# Fitting a nanobody to a greasy, acid-edged surface

How does a binder cover a nonpolar patch while also satisfying the charges around it? That is the problem posed by this phosphopantetheine-binding protein from Streptomyces, whose largely helical site sets leucine and isoleucine side chains among threonines, acidic residues and arginines.

Target sequence, possibly one domain of the protein: MINASPVNHEPEQGVVMSQASAESSALERLLEVISDTLEMEVKDGSVSFLGLGGDSLAAIIVAETLREEGLIVEIGDIFSDMPLERVATALQAP

Starting nanobody: QVQLVESGGGLVQAGGTLKLSCAASGSISSFIVMAWYRQAPGKQRELVASISRSGRTFYADSVKGRFTISKDNAENTLYLRMNSLKPEDTAVYYCKAVERRGFYLVRYWGQGTQVTVSS

This is the structural model for those sequences.
Amino acid sequence: MINASPVNHEPEQGVVMSQASAESSALERLLEVISDTLEMEVKDGSVSFLGLGGDSLAAIIVAETLREEGLIVEIGDIFSDMPLERVATALQAP
Amino acid sequence: QVQLVESGGGLVQAGGTLKLSCAASGSISSFIVMAWYRQAPGKQRELVASISRSGRTFYADSVKGRFTISKDNAENTLYLRMNSLKPEDTAVYYCKAVERRGFYLVRYWGQGTQVTVSS
Repeated sequence: MINASPVNHEPEQGVVMSQASAESSALERLLEVISDTLEMEVKDGSVSFLGLGGDSLAAIIVAETLREEGLIVEIGDIFSDMPLERVATALQAP
Repeated sequence: QVQLVESGGGLVQAGGTLKLSCAASGSISSFIVMAWYRQAPGKQRELVASISRSGRTFYADSVKGRFTISKDNAENTLYLRMNSLKPEDTAVYYCKAVERRGFYLVRYWGQGTQVTVSS
């Protein structure tokens, strides 16, 4: 369960966050989903999915997982040599 | 737990068409992705096509434009329609399904169906 403990109604900061803050949060979530999917710890956004040894099926799983959370990304952006921090800037709400 | 059974393979002349089916023993709507793989003698198993829970598809370059993946959630069946078959498509074709269970993935494989394309 997300930290919605009592609370709540934690401030809905995503909409008014600065560009840098929003990109950091998107990057953190992307790295978590990739880490879970590849079963490794990934904390560095300067690496790429292909550089981590990710294959095309794993990229599809990542994209579908993010889509179910409301974050849209092209499979080809994930399954590439693009640094993950750049992939995170392409995440879109549907 | 879930069983996948492929069918529809066989011998076909180059240029021909086949439709493979993969029947699941349970609901396929819960799988985050389903896929077809193939393995030719002496080669590594390779991804041919996949379809996500939301219906997004991916195709290997070698089959793009010739093969179509689809699924029928009501019949719990995955399909691969293969047109313009070539001798290099000769392989055992395997169905794969992936279920996400919280922090980990459960993967299921079928036993395969042989496709042989004669020149």

All structures and outcomes here are computed, and none is measured. Residues are numbered sequentially along each chain, without an antibody numbering scheme. Each round mutates the nanobody and compares the result with the current lead, the best design so far.

## Round 1: Val33Ile

What does Val33Ile do to the interaction with the target? Nothing notable: it is predicted to hold, and the starting design remains the lead.

In CDR1, Val33 rests against target Leu57 and Ile61. Isoleucine keeps only Ile61. Some neighboring contacts fade while others appear, including a salt bridge from binder Arg100 to target Asp36, so the extra carbon seems tolerated without adding anything.

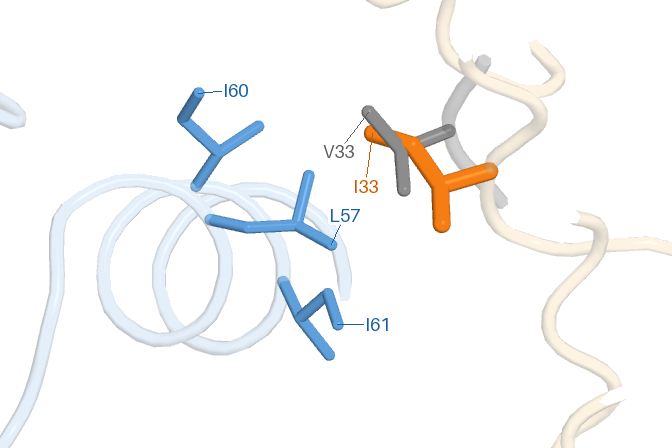
Val33Ile near target Leu57, Ile60 and Ile61, with the old side chain gray, the new one orange and target residues blue. Each close-up shows one of several predicted models, with close polar atoms joined by dashes; some don't hold up in repeat predictions, and the text doesn't count them.

## Round 2: Phe58Val/Leu105Arg

Would Phe58Val/Leu105Arg hurt the binder's grip? Yes, predicted binding weakens sharply, and the pair is dropped.

Phe58 in CDR2 lies against target Ser56 and Ile60, while Leu105 in CDR3 meets target Ile61. The variant has no reliable docking arrangement. Either shrinking the ring or putting a charge beside a greasy residue could be responsible.

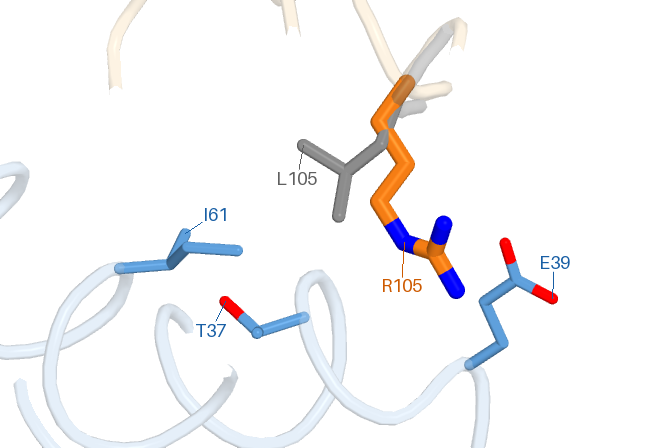
Leu105Arg overlaid on the earlier design's pose, near target Thr37, Glu39 and Ile61.

## Round 3: Ala35Leu

Does Ala35Leu give the target a stronger partner than the current lead? No, the prediction is a much weaker one, so alanine stays.

Ala35, at the end of CDR1, only grazes target Leu57, and with leucine the nanobody cannot be placed with confidence. There may simply be no room for a larger side chain.

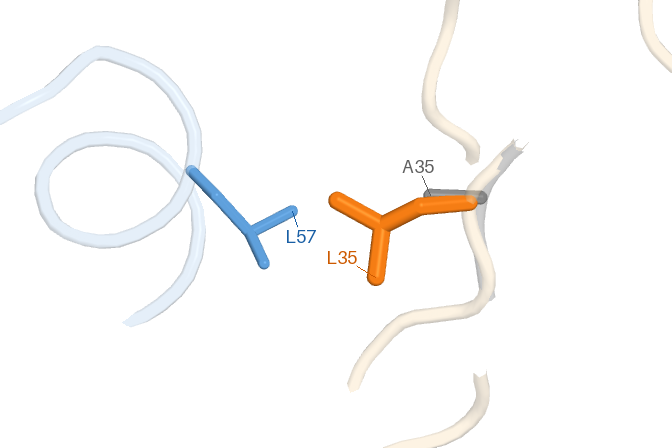
Ala35Leu superimposed on the earlier design's pose beside target Leu57.

## Round 4: Ser54Pro/Phe58Ile

What happens when the binder carries Ser54Pro/Phe58Ile? Predicted binding deteriorates badly, and neither mutation is kept.

Ser54 in CDR2 hydrogen-bonds to target Glu64 through both backbone and side chain, whereas proline has neither an amide hydrogen nor a hydroxyl. Isoleucine removes the ring lying against target Ser56 and Ile60. No trustworthy pose emerges, and the two effects cannot be separated.

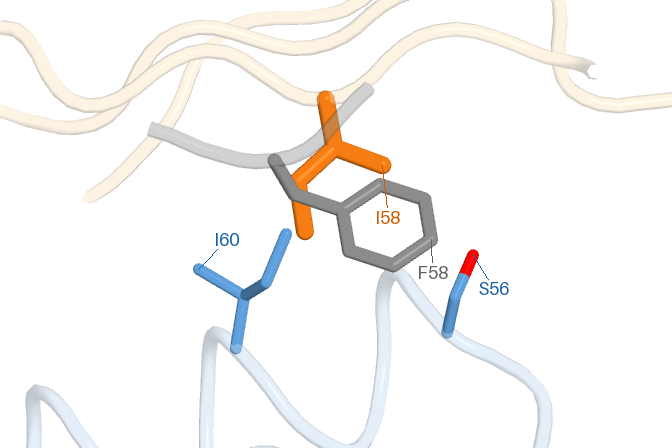
Phe58Ile beside target Ser56 and Ile60.

## Round 5: Arg53Tyr

What does Arg53Tyr do to the interaction? It is predicted to loosen it, so the lead is unchanged.

Arg53 in CDR2 forms a salt bridge with target Glu68. Tyrosine cannot pair charges, and its bulky ring may fit poorly on this acidic edge, though the variant's pose is too uncertain to tell.

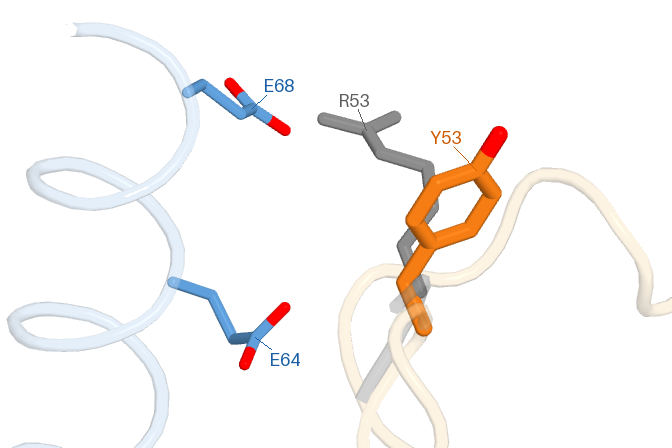
Arg53Tyr near target Glu64 and Glu68.

## Round 6: Ser52Val/Arg53His

Would Ser52Val/Arg53His hurt the grip? No, it is predicted to improve it, and this variant becomes the current lead.

In CDR2, valine still leans on target Glu64 but gives up serine's hydrogen bond. Histidine loses the salt bridge to target Glu68 and finds no steady partner. Binder Phe58 gains target Ile75, while binder Ile32 loses its packing. These contacts do not readily explain the gain, and the credit belongs to the pair.

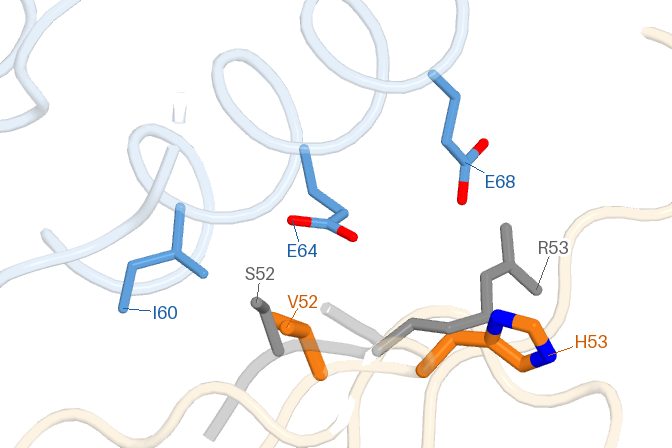
Ser52Val/Arg53His near target Ile60, Glu64 and Glu68.

## Round 7: Arg100Gln

Does Arg100Gln make a stronger partner for the target? No, a far weaker one is predicted, and arginine is retained.

Arg100 in CDR3 hydrogen-bonds to target Thr65, and the variant has no dependable pose. Glutamine can also donate hydrogen bonds, so arginine's longer reach or positive charge may be what matters.

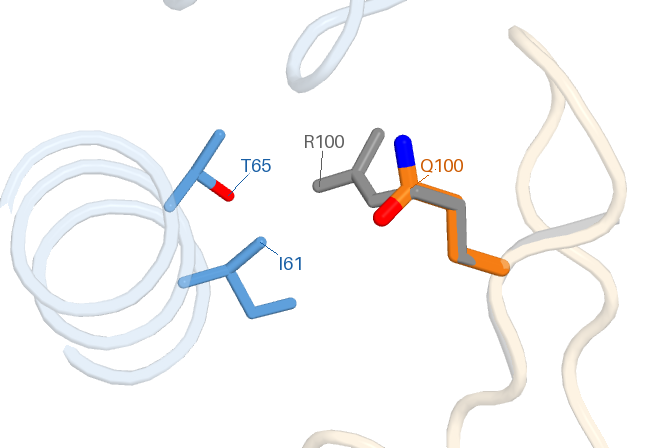
Arg100Gln laid over the earlier design's pose, near target Ile61 and Thr65.

## Round 8: Arg107Ser

What happens to binding with Arg107Ser? It is expected to stay level, and the lead stands.

Arg107 in CDR3 makes a salt bridge with target Glu39 and a hydrogen bond to the backbone of target Thr37. Serine keeps neither, though binder Leu105 picks up target Ile61. Charge pairs at an interface's edge compete with water, which may explain why this one is dispensable.

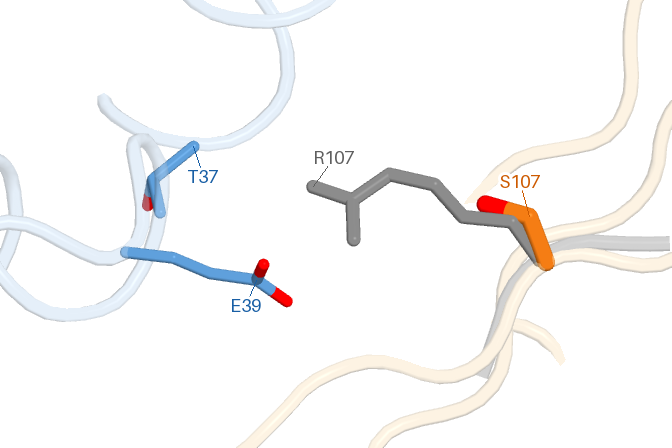
Arg107Ser near target Thr37 and Glu39.

## Round 9: Phe58Tyr

What does Phe58Tyr do to the interaction? In the model it holds about steady, so phenylalanine stays.

Tyrosine preserves the ring's packing on target Ile60 and Ile75 and adds a hydrogen bond to target Glu64. The new bond may only repay the cost of stripping water from the two groups.

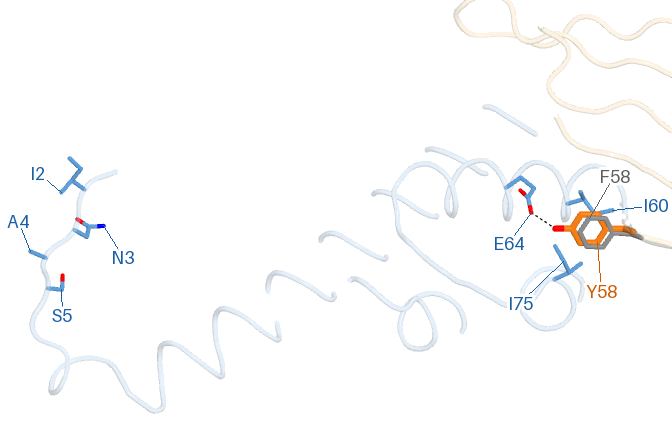
Phe58Tyr with target Ile60, Glu64, Ile75 and the stretch from Ile2 to Ser5.

## Round 10: Val33Thr

Would Val33Thr hurt the grip? Yes, modelled binding falls steeply, and the mutation is discarded.

Threonine nearly matches valine in shape, but places a hydroxyl where the binder meets target Leu57 and Ile61. No convincing pose remains. Since isoleucine is tolerated here, the likely requirement is a nonpolar side chain.

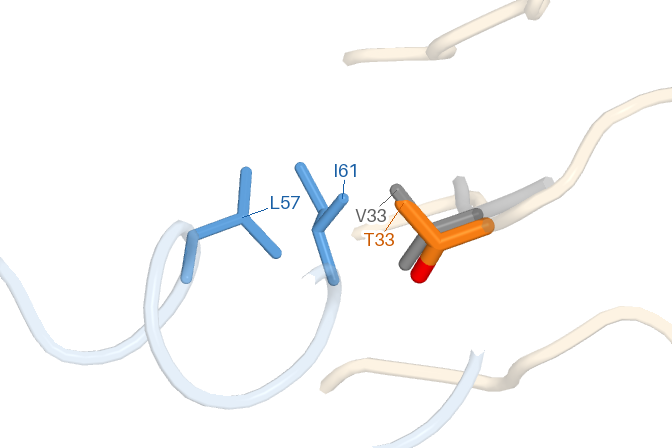
Val33Thr facing target Leu57 and Ile61.

## Round 11: Phe103Asn

Does Phe103Asn offer the target a stronger partner? Yes, by prediction it does, and it joins the current lead.

Phe103 in CDR3 has no lasting target contact, and asparagine merely brushes target Asp36. Nearby, binder Leu105 gains packing on target Ile61. Replacing an idle ring may let the loop settle better, but that same contact appears in round 8 without benefit, so the explanation is incomplete.

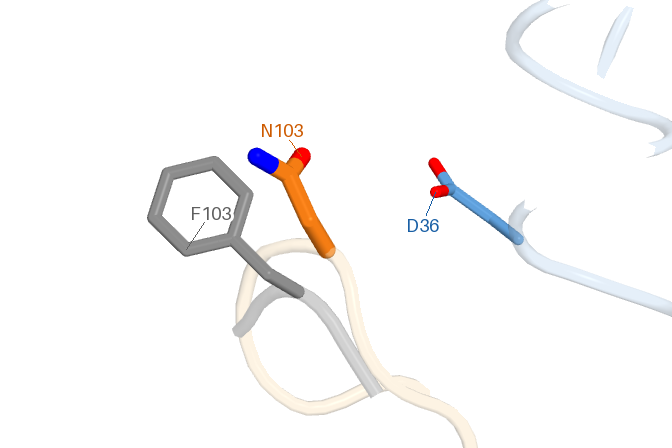
Phe103Asn near target Asp36.

## Round 12: Ser50Lys/Arg107Asn

What happens when the binder carries Ser50Lys/Arg107Asn? Computed binding drops heavily, and both are set aside.

Ser50 in CDR2 lightly touches target Leu57 and Ile60, while Arg107 engages target Thr37 and Glu39. The variant's placement is unreliable. Because Arg107 can give way to serine, suspicion falls on the long, charged lysine beside the nonpolar patch, though it is not tested alone.

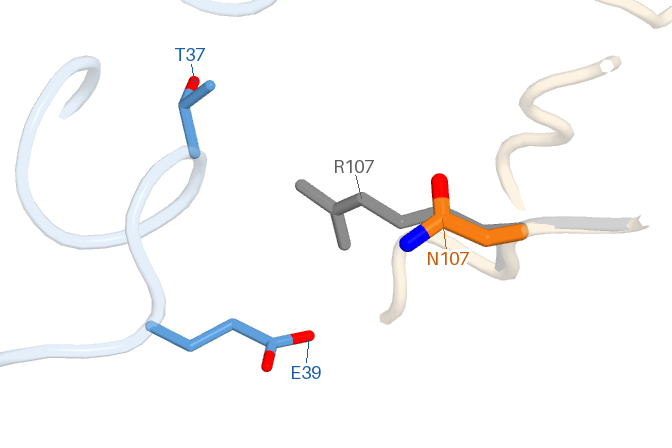
Arg107Asn overlaid on the earlier design's pose, near target Thr37 and Glu39.

## Round 13: Phe58Trp/Leu105Glu

What does Phe58Trp/Leu105Glu do to the interaction? It loosens it greatly in the prediction, so the lead is kept.

Tryptophan retains target Ile60 but loses Ile75. Where leucine packs on target Thr37 and Ile61, glutamate only skims them and target Glu39, and binder Arg107 loses its bond to the Thr37 backbone. An acid looks ill suited to greasy and acidic neighbors, but the larger ring may share the blame.

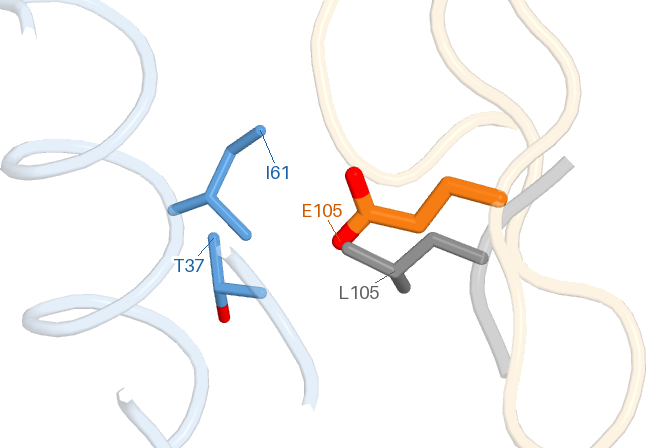
Leu105Glu near target Thr37 and Ile61.

## Round 14: Arg56Asn

Would Arg56Asn hurt the grip? No, predicted binding holds steady, and the lead keeps its arginine.

Arg56 in CDR2 forms a salt bridge with target Glu64 but also sits against the like-charged target Arg67. Asparagine drops both, and binder Ser54 gains a backbone hydrogen bond to Glu64. The gains and losses plausibly cancel.

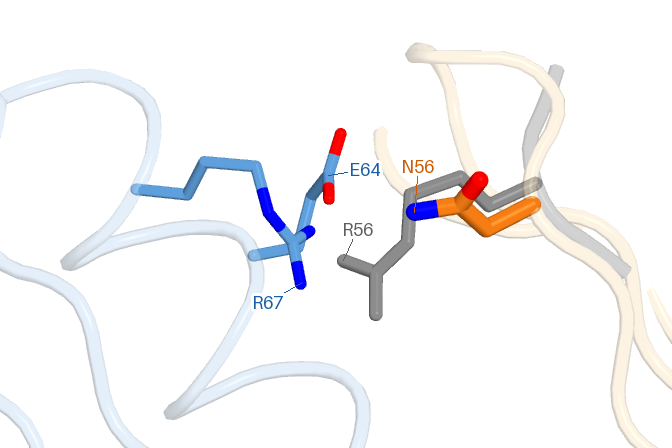
Arg56Asn near target Glu64 and Arg67.

## Round 15: Tyr104Ser

Does Tyr104Ser give the target a stronger partner? No, an equivalent one is predicted, and it is not adopted.

Neither side chain at this CDR3 position makes steady contact with the target. Unlike its neighbor in round 11, this ring can go with little apparent effect.

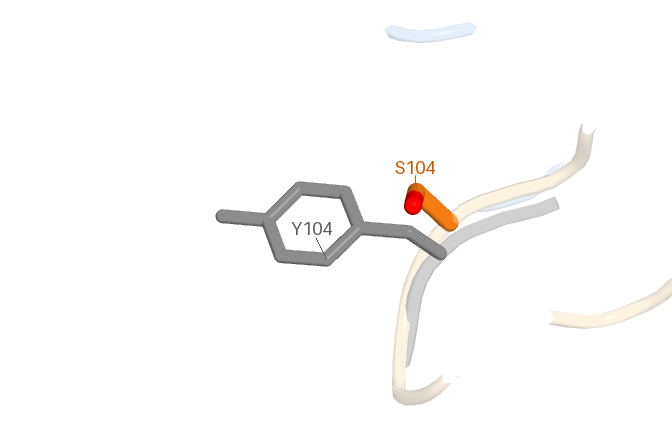
Tyr104Ser, with no target residue close enough to be drawn.

## Round 16: Val98Trp

What happens to binding with Val98Trp? It is expected to deteriorate, so valine remains.

Val98 in CDR3 packs on target Ile61, and tryptophan also reaches target Leu57. However, binder Val33 loses Leu57 and binder Arg56 loses its salt bridge to target Glu64. Binder Arg100 gains a bridge to target Glu69 but nears target Arg29. The big ring seems to displace existing contacts as it makes its own.

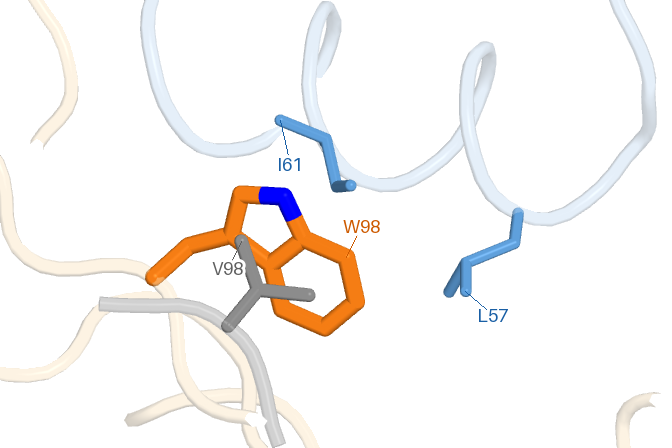
Val98Trp against target Leu57 and Ile61.

## Round 17: Leu105Phe

What does Leu105Phe do to the interaction? It is predicted to tighten it, making this the current lead.

Phenylalanine keeps leucine's packing on target Thr37 and Ile61 and extends to target Asp36, probably covering this surface more fully. In CDR2, His53 now hydrogen-bonds to target Glu68, and the Ser54 backbone to target Glu64. Binder Arg100 loses its hydrogen bond to target Thr65 and approaches target Arg29.

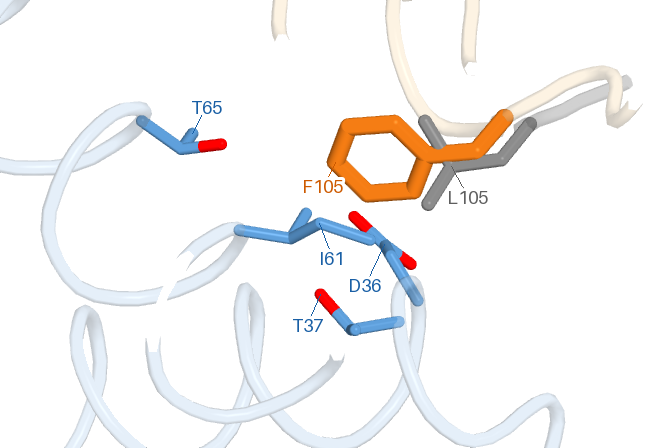
Leu105Phe with target Asp36, Thr37, Ile61 and Thr65.

## Round 18: Arg56Phe/Arg100Ile

Would Arg56Phe/Arg100Ile hurt the grip? Yes, predicted binding is much weaker, and the lead is unchanged.

The pair removes salt bridges from Arg56 to target Glu64 and from Arg100 to target Glu69, leaving no credible pose. Earlier single mutations point toward position 100 as the more sensitive, but phenylalanine at 56 could also contribute.

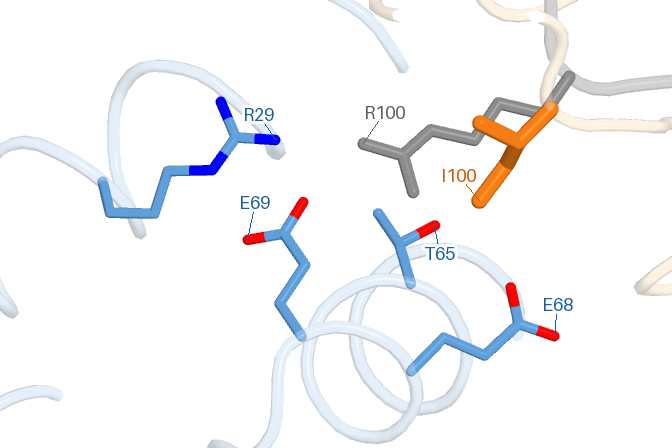
Arg100Ile near target Arg29, Thr65, Glu68 and Glu69.

## Round 19: Arg100Phe

Does Arg100Phe give the target a stronger partner? No, a much weaker one in the model, so arginine stays.

Phenylalanine still packs on target Thr65 and avoids the repulsion from target Arg29, but forfeits the salt bridge to target Glu69. Binder Val33 also loses target Leu57. Together with the glutamine result, this suggests that the position needs a long, positive side chain.

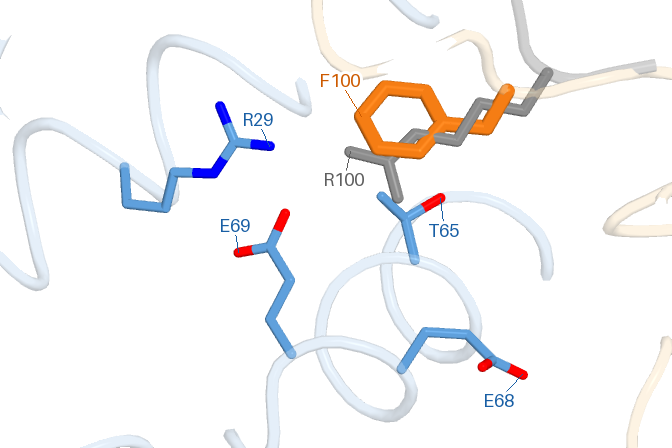
Arg100Phe near target Arg29, Thr65, Glu68 and Glu69.

## The best design

The round 17 design, carrying Ser52Val/Arg53His/Phe103Asn/Leu105Phe, is best overall. It is predicted to bind far better than the start, and its interface is modelled with confidence.

Final nanobody: QVQLVESGGGLVQAGGTLKLSCAASGSISSFIVMAWYRQAPGKQRELVASIVHSGRTFYADSVKGRFTISKDNAENTLYLRMNSLKPEDTAVYYCKAVERRGNYFVRYWGQGTQVTVSS

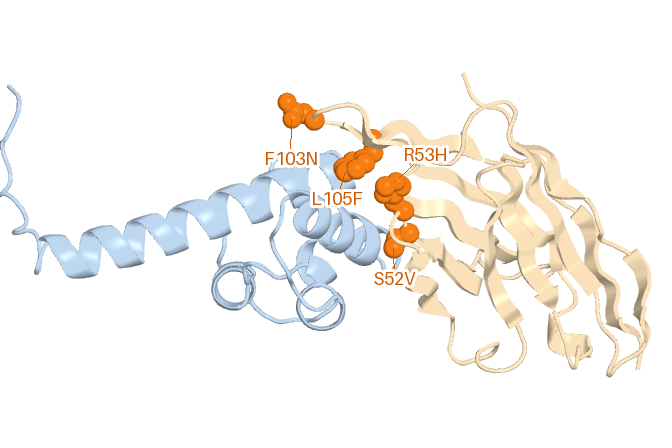
The whole final complex, with the target pale blue, the binder pale orange and side chains that differ from the start as orange spheres.

## What this target wants

The predictions favor close-fitting nonpolar cover for target Leu57, Ile60, Ile61 and Ile75. On the binder, that means valine or isoleucine at 33, compact valine at 98, and phenylalanine or tyrosine at 58. Phenylalanine at 105 spans target Asp36, Thr37 and Ile61, while binder Tyr37, Leu47 and Lys96, left unmutated, surround target Leu57.

Along the acidic edge, they favor binder Arg100 reaching target Thr65 and Glu69, and the Val52/His53 pair beside Ser54, facing target Glu64 and Glu68. Asparagine is preferred to phenylalanine at binder position 103. Positions 56, 104 and 107 each accept a smaller polar residue.

They argue against a hydroxyl at binder position 33, extra bulk at 35 or 98, tyrosine at 53 and replacing Arg100. Charges at 50 or 105, proline at 54 and small aliphatic residues or tryptophan at 58 also look risky, although that evidence comes only from paired mutations.